# Nanobody substitutions against a diacylglycerol/lipid kinase family protein

The target is a diacylglycerol/lipid kinase family protein from Flavobacteriaceae, possibly a single domain of it.

Target sequence: MDISWFLIVNPTAGNGKFDEKWKKIQAHLKNQKISYSFALTAHSKHEVTLAQQAINKGFTHIISVGGDGTLHHVINGIMTQNFIPTSKITVGVIPLGTGNDWIKTYGIS

Starting nanobody, numbered sequentially along the chain: EVQLQASGGGLVQPGGSLRLSCAASGITVSSVHMSWYRQAPGKQREVVATIFRSGSTYYQDSVEGRFTISRDMAKNTVYLQMNSLKPEDTAVYFCNAWRAGYGIDDYWGQGTQVTVSS

Computed backbone of the complex, before any changes:
């Protein structure tokens, strides 16, 4: 099965290093030949809407890129939609939090 | 101006086939994600199939193995080949083009009716 991932990206995360970290994340995804699309959040809780919209369009693989709050809102969006059963949806996490090594947290389930 | 022209609907017996077409103008079908949705009377509009910009696909469980989404770059057109049609596939089918950025931005075509009945 050819999988396309949808990344929900909080550009205010990353302890002032967002651009650098985001560039490295995209390079890694391309090196692993992972097909992906992304949307940047523009305001608080935008992750809820973006997750639901992506699922409504057929994305079943969602990655939260940001901190614990970003992940919380992504999960909330997934759990409150009814377009695709949640048992079919895979969530991954790429943290951009303070002091985190993003490479050791590719939790693709 | 983005325009999506859906066609190819009709009346067909159970087990039959139809091919829906969505001719696009104002965008290039390979530069965006393209989806087919359907809406039966009294139901919510639901995604049936998507061909992502990358060429990868998604199918709703109820149509997987029976429906195929594809695109023709030369004609700037997306197709939905619908085989082994069932009465529950009866709906108005809509073509949708969409992209992500600072949100999800989309464009809708007019619907085409598919009726599966003996």
């Amino acid at each position: 099965m050819d999988i396309s991932w949808f990344l929900i990206v909080n550009p205010t995360a990353g302890n002032g290093k967002f651009d650098e970290k985001w560039k490295k994340i995209q390079a890694h995804l391309k090196n692993q030949k992972i097909s992906y699309s992304f949307a940047l959040t523009a305001h608080s809780k935008h992750e809820v809407t973006l997750a639901q919209q992506a699922i409504n369009k057929g994305f079943t693989h969602i990655i939260s890129v940001g901190g614990d709050g970003t992940l919380h809102h992504v999960i909330n969006g997934i759990m409150t939609q009814n377009f695709i059963p949640t048992s079919k949806i895979t969530v991954g996490v790429i943290p951009l939090g303070t002091g985190n090594d993003w490479i050791k947290t590719y939790g693709i389930s | 101006e983005v325009q999506l022209q859906a066609s190819g609907g009709g009346l067909v017996q159970p087990g039959g086939s139809l091919r829906l077409s969505c001719a696009a103008s104002g965008i290039t079908v390979s530069s965006v994600h393209m989806s087919w949705y359907r809406q039966a009377p009294g139901k919510q509009r639901e995604v049936v199939a998507t061909i992502f910009r990358s060429g990868s696909t998604y199918y709703q469980d109820s149509v997987e193995g029976r429906f195929t989404i594809s695109r023709d770059m030369a004609k700037n057109t997306v197709y939905l080949q619908m085989n082994s049609l069932k009465p529950e596939d009866t709906a108005v089918y809509f073509c949708n083009a969409w992209r992500a950025g600072y949100g999800i931005d989309d464009y809708w075509g007019q619907g085409t009716q598919v009726t599966v009945s003996s």

Every structure and effect on binding described here is a computed prediction, plausible but never measured.

## 1. Ile104→Ala

Ile104→Ala, in CDR3, left predicted affinity about unchanged, and the starting design remained the current lead. Isoleucine had only grazed the target's helical Leu50 and Gln53, and alanine made no lasting contact. There was apparently little packing to lose.

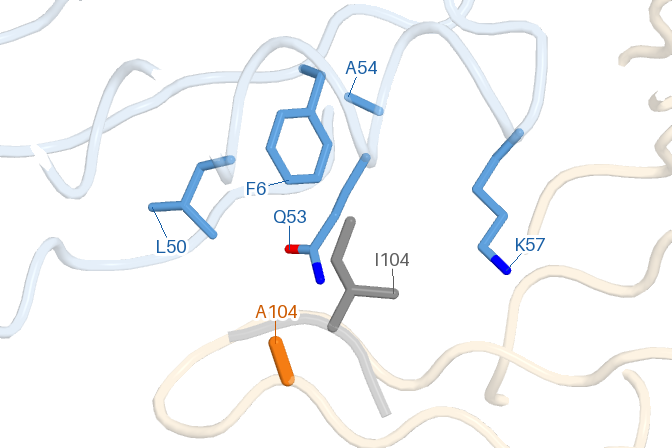
Ile104→Ala near target Leu50 and Gln53, with the old side chain gray, the new one orange and target residues blue. Each close-up shows one of several predicted models, with close polar atoms joined by dashes; the description keeps to bonds found in a majority of the models.

## 2. Ala100→Met

With Ala100→Met in CDR3, the variant was a much poorer predicted binder and was dropped. Alanine had rested against Phe6 on a target strand, whereas the methionine variant could not be docked with confidence. The long side chain may have needed more room than this spot offered.

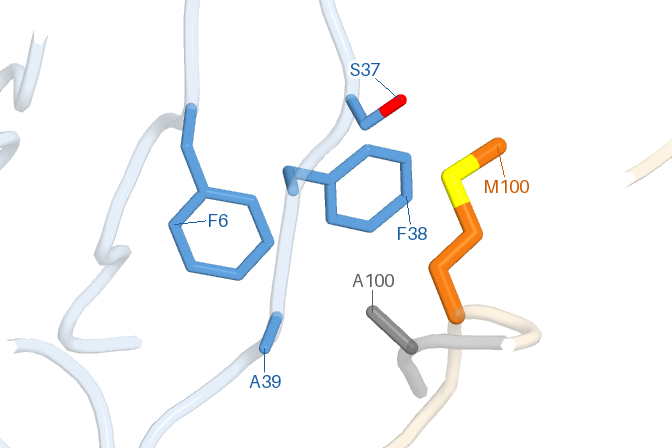
Ala100→Met beside target Phe6, Ser37, Phe38 and Ala39.

## 3. Ser35→Arg

Predicted affinity fell sharply with Ser35→Arg in CDR1, so the current lead stood. The small serine had lain at the edge of contact with target Lys57, and with arginine no reliable complex emerged. A bulky positive group beside that lysine could have caused both crowding and repulsion.

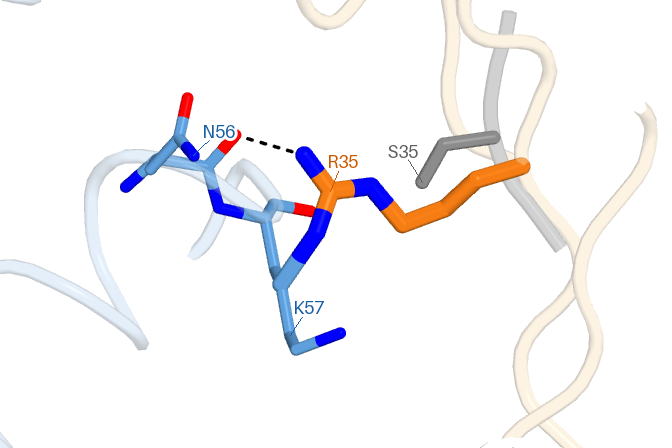
Binder Ser35→Arg near target Asn56 and Lys57.

## 4. Phe52→Val

Phe52→Val, in CDR2, made the modelled interaction much stronger, and this variant became the current lead. Phenylalanine had packed against target Ser4, Gly58 and Phe59, yet valine had no consistent partner.

The whole binder shifted. In its framework, Gln44 reached target Phe83, and Val47 traded target Asn56 for Met1 and Lys57. Hydrogen bonds from binder His33 to target Ser37 and from binder Thr50 to the target's Lys57 backbone were lost. Valine's own contacts did not explain the gain, but removing the ring may have let the nanobody settle into a better position.

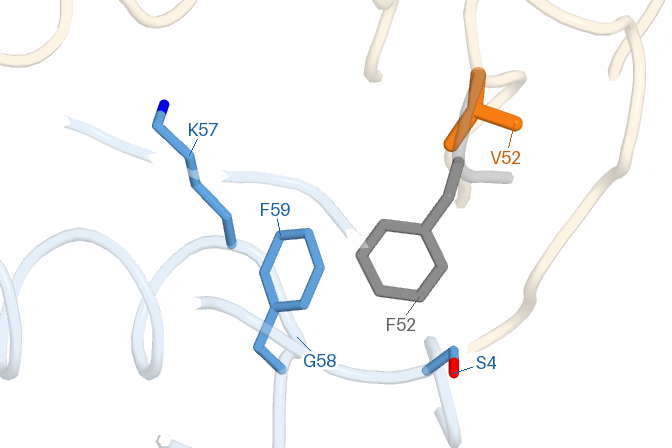
Phe52→Val near target Ser4, Lys57, Gly58 and Phe59.

## 5. Ser56→Asp

The CDR2 variant Ser56→Asp ranked level with the current lead and was not kept. Neither residue engaged the target steadily, so the added negative charge presumably had nothing to attract or repel.

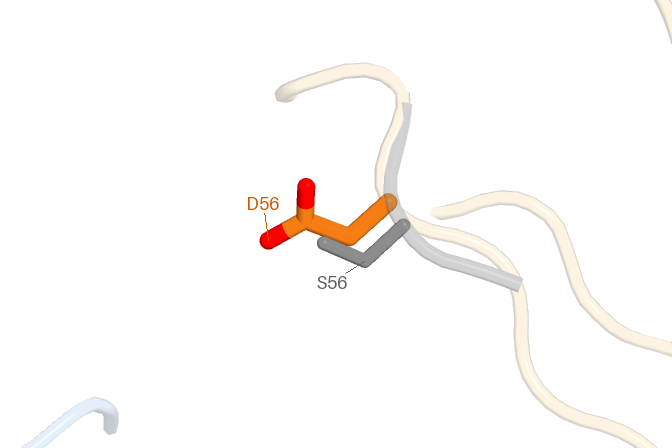
Binder Ser56→Asp, with no target residue close enough to be drawn.

## 6. Asp106→Trp

Asp106→Trp, in CDR3, greatly lowered predicted affinity and was discarded. Aspartate had formed a salt bridge with target Lys57, and the tryptophan variant had no dependable placement. The substitution removed a complementary charge and added a large ring, either of which could have been responsible.

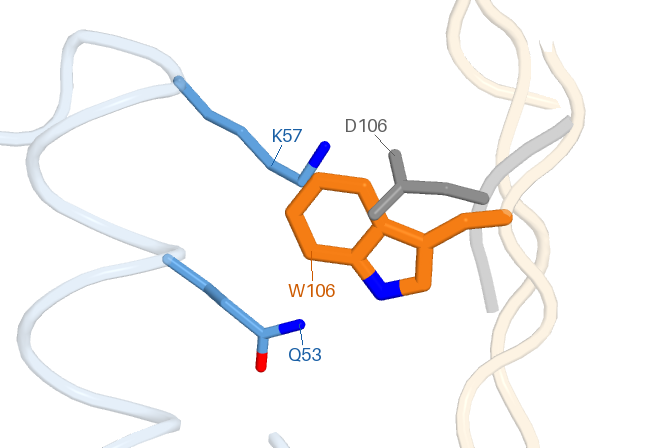
Asp106→Trp near target Gln53 and Lys57, with the variant laid onto the earlier design's pose.

## 7. Ala100→Thr

Ala100→Thr gave a better predicted binder, which took over as the current lead. In the shifted pose, alanine had packed against target Ala39. Threonine kept that contact, reached target Phe6 and Phe38, and hydrogen-bonded to the Phe38 backbone. Elsewhere, binder Asn96 gained a hydrogen bond to target Lys57, while binder Tyr58 left target Asp2.

Threonine offers a methyl group for packing and a hydroxyl for an exposed strand backbone. Together with the methionine result, this suggested a site with room for a compact side chain but not a long one.

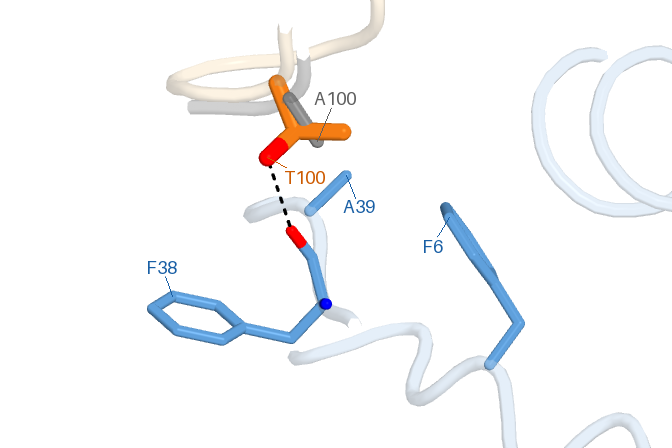
Ala100→Thr beside target Phe6, Phe38 and Ala39.

## 8. Tyr102→Pro

The modelled interaction became far weaker with Tyr102→Pro in CDR3, and the variant was set aside. Tyrosine had lain against target Leu40 and Ala42, while proline merely brushed Leu40. The bond from binder Asn96 to target Lys57 also disappeared. Besides offering less surface, proline restricts the backbone, which probably mattered between two binder glycines that both bonded to the target's main chain.

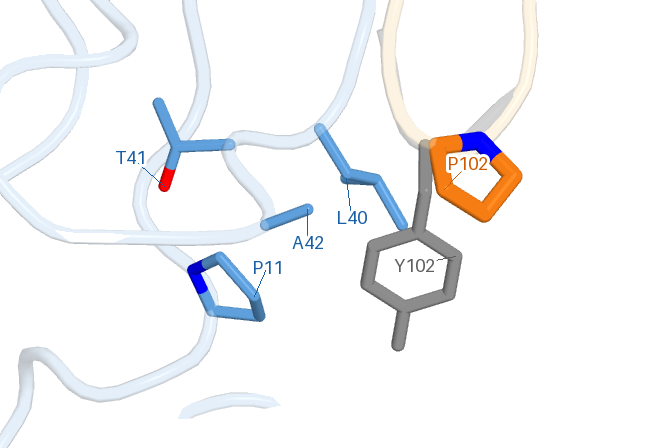
Tyr102→Pro near target Pro11, Leu40, Thr41 and Ala42.

## 9. Gly103→Ser

Gly103→Ser, also in CDR3, ranked far lower and was not carried forward. Glycine had made a backbone-to-backbone hydrogen bond with target Leu40. Serine held no stable contact, and binder Thr100 lost its packing against target Phe38. Glycine can adopt backbone angles that strain other residues, and the loop may have needed that freedom to meet the strand.

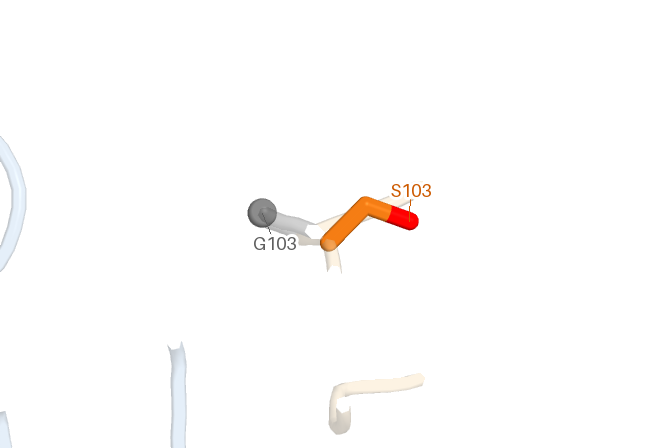
Gly103→Ser with the old binder laid onto the new pose and no target residue close enough to be drawn.

## 10. Gly103→Asn

Predicted affinity fell with Gly103→Asn, so glycine stayed. The backbone bond to target Leu40 was again lost, and asparagine only skimmed target Ala39, His46, Leu50 and Gln53. Binder Thr100 lost its packing on target Phe38 and Ala39, although binder Gly101 gained a backbone bond to Phe38, among other rearrangements. Asparagine tolerates glycine-like backbone angles better than most residues, which might explain why it cost less than serine.

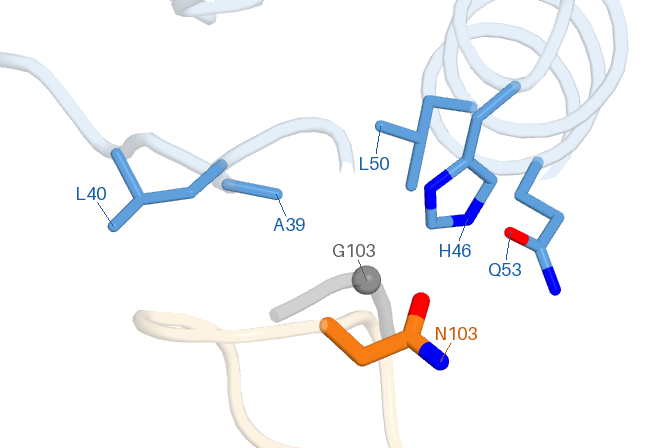
Gly103→Asn near target Ala39, Leu40, His46, Leu50 and Gln53.

## 11. Ile104→Phe

Ile104→Phe produced a comparable predicted binder and was not adopted. Isoleucine by now packed against target Phe6, Leu50 and Gln53, and the ring extended this to Ala54 and Lys57. Elsewhere contacts were exchanged: binder Thr50 regained its bond to the target's Lys57 backbone, for example, while binder Gln44 lost one to target Asn82. Since alanine had also been neutral earlier, side-chain size seemed to matter little here.

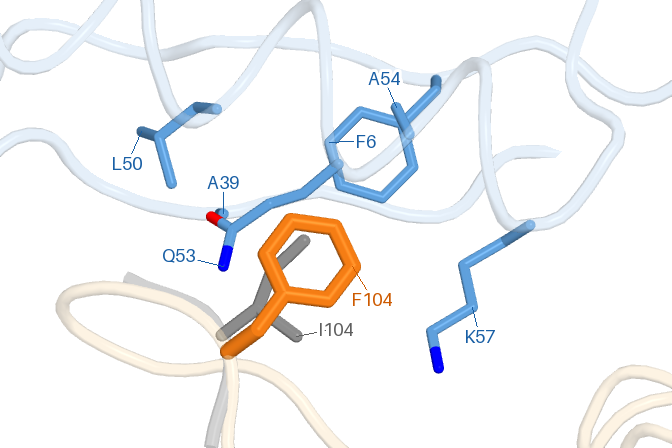
Ile104→Phe near target Phe6, Leu50, Gln53, Ala54 and Lys57.

## 12. Thr50→Met

The ranking hardly moved with Thr50→Met in CDR2, and threonine was retained. Threonine had packed against target Ile3, and methionine touched both Ile3 and Lys57. Binder Ile104 also reached that lysine, but binder Asn96 lost its hydrogen bond to it. The extra packing may simply have offset the lost polar contact.

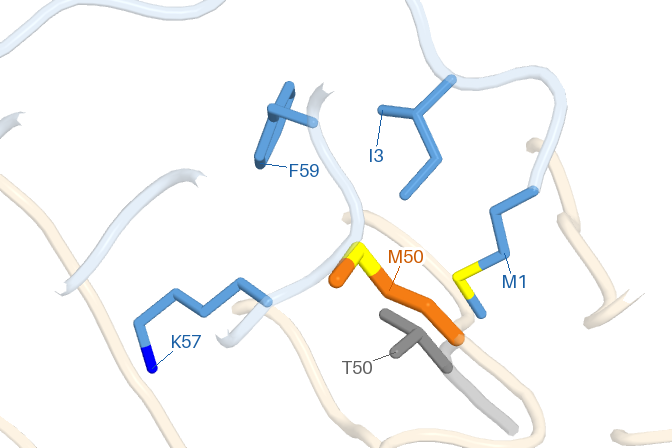
Thr50→Met near target Met1, Ile3, Lys57 and Phe59.

## 13. Val52→Leu

Val52→Leu left the modelled interaction about as strong as before, so valine stayed. Valine had just reached target Ile3, and leucine made similarly faint contact with target Ser4, Ser35, Ser37 and Phe59. Binder Tyr58 moved from the target's Met1 and Ile3 to Lys57 and Gly58. The equal standing of both aliphatic residues fitted the idea that the earlier gain came from removing the aromatic ring.

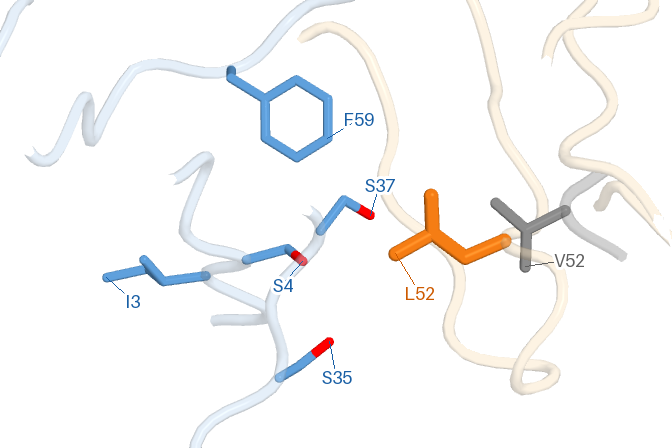
Val52→Leu near target Ile3, Ser4, Ser35, Ser37 and Phe59.

## 14. Arg53→Thr

Predicted affinity was essentially the same after Arg53→Thr in CDR2, and the current lead was kept. Neither side chain had a regular partner on the target, so the arginine's length and charge were probably contributing little.

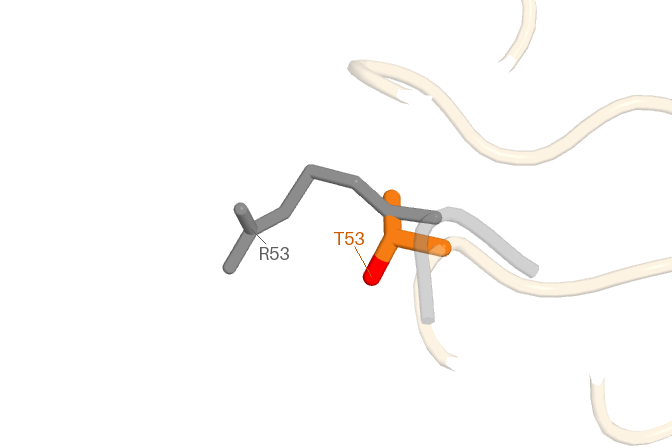
Arg53→Thr, with no target residue close enough to be drawn.

## 15. Trp98→Ile

Trp98→Ile, in CDR3, yielded a far poorer predicted binder and went no further. Tryptophan had packed against target Lys57 and Phe59, and with isoleucine the position of the nanobody became uncertain. A broad indole can cover both a lysine's hydrocarbon stem and a neighboring aromatic ring, a span that isoleucine probably could not match.

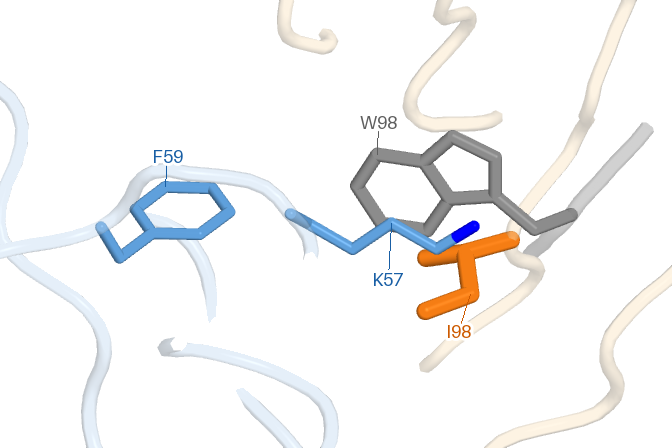
Trp98→Ile beside target Lys57 and Phe59.

## 16. Tyr58→Ile

Predicted affinity rose with Tyr58→Ile in CDR2, making this variant the current lead. Tyrosine had leaned on Met1 and Ile3 at the target's N-terminus. Isoleucine instead packed against target Ser4, Gly58 and Phe59, the patch that binder Phe52 had originally covered.

Binder Tyr37 and Val47 gained packing on target Asn56, and binder Thr50 bonded to the target's Lys57 backbone. Contacts from binder Gln44 to target Asn82 and from Val47 to target Met1 were lost. A smaller aliphatic side chain seemed to let this face sit more snugly against the end of the target helix and the loop after it.

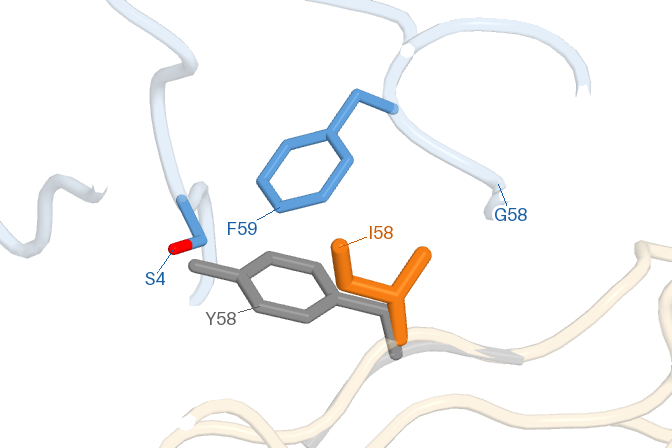
Tyr58→Ile beside target Ser4, Gly58 and Phe59, with the old binder laid onto the new pose.

## 17. Ser56→Gln

Ser56→Gln ranked alongside the current lead and was not taken up. Serine now hydrogen-bonded to target Ser35. Glutamine preserved that bond, added one to the target's Asp2 backbone, and packed against Asp2 and Ser4. These additions brought no predicted benefit, perhaps because exposed polar contacts compete with water and a long side chain is costly to immobilize.

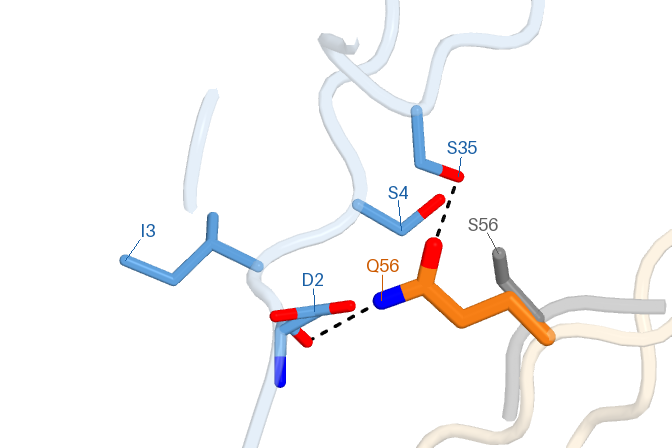
Binder Ser56→Gln near target Asp2, Ile3, Ser4 and Ser35.

## 18. Thr50→Lys

Thr50→Lys weakened the modelled interaction greatly, and threonine was again retained. Like threonine, lysine hydrogen-bonded to the target's Lys57 backbone, and it also packed against target Phe59. However, binder Tyr37 and Val47 lost their packing on target Asn56, and binder Val52 lost its contact with Phe59. The similarly long methionine had been tolerated in an earlier lead, so positive charge near target Lys57 was a likelier cause than length alone.

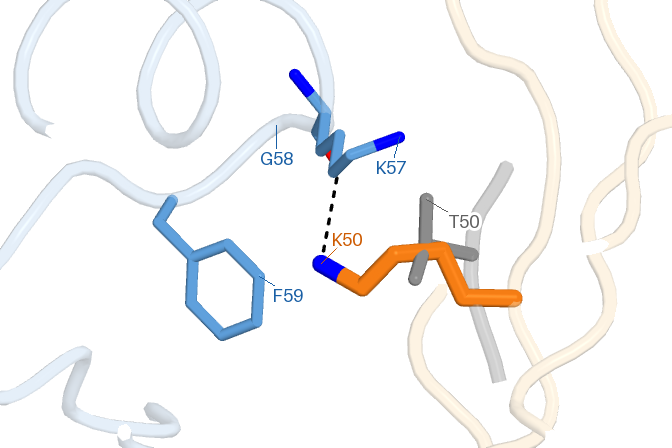
Thr50→Lys beside target Lys57, Gly58 and Phe59.

## 19. Ile58→Leu

With Ile58→Leu, predicted affinity held about steady, and isoleucine stayed. Leucine kept the packing against target Gly58 and Phe59 but not Ser4. This suggested that a medium-sized hydrophobic group against the loop mattered more than its exact branching.

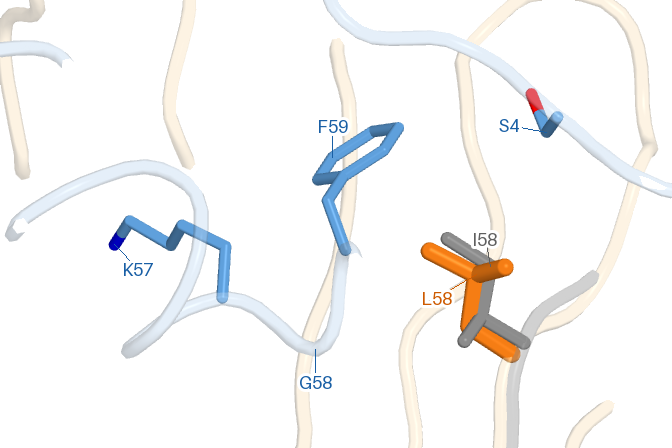
Ile58→Leu near target Ser4, Lys57, Gly58 and Phe59.

## What the predictions favor for this target

The best design carried Phe52→Val, Ala100→Thr and Tyr58→Ile. It ranked far higher than the starting nanobody, and its interface was predicted with confidence.

Final sequence: EVQLQASGGGLVQPGGSLRLSCAASGITVSSVHMSWYRQAPGKQREVVATIVRSGSTIYQDSVEGRFTISRDMAKNTVYLQMNSLKPEDTAVYFCNAWRTGYGIDDYWGQGTQVTVSS

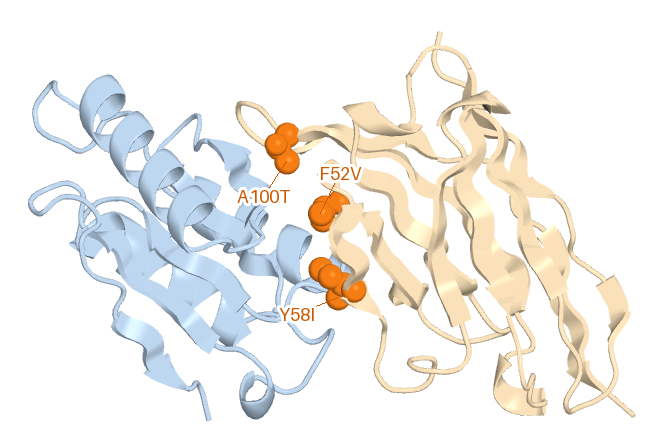
The final complex, with the target pale blue, the binder pale orange and the side chains that differ from the start shown as orange spheres.

Target Lys57 was the hub of the modelled interface. Binder Asp106 formed a salt bridge with it, Asn96 and Thr50 hydrogen-bonded to it, and Trp98 packed against it as well as target Phe6 and Phe59. The predictions favored keeping the acid at binder position 106 and the large aromatic at 98. Framework residues added contacts that were never tested by substitution: Tyr37 and Val47 with target Asn56, Gln44 with target Phe83, and Asp61 with target Lys88.

Along the target strand from Phe38 to Leu40, the predictions favored close backbone pairing with CDR3. This meant a compact, hydrogen-bonding threonine at binder position 100, tyrosine at 102 and glycine at 103, with Gly101 also bonding to target Leu40. Against target Gly58 and Phe59, they favored valine or leucine at binder position 52 and isoleucine or leucine at 58 over the original aromatics. Binder positions 53, 56 and 104 tolerated the substitutions tried, and extra contacts there did not raise predicted affinity.

The predictions argued against a long side chain at binder position 100, proline at 102, replacing Gly103, and positive charge at binder positions 35 or 50, close to target Lys57.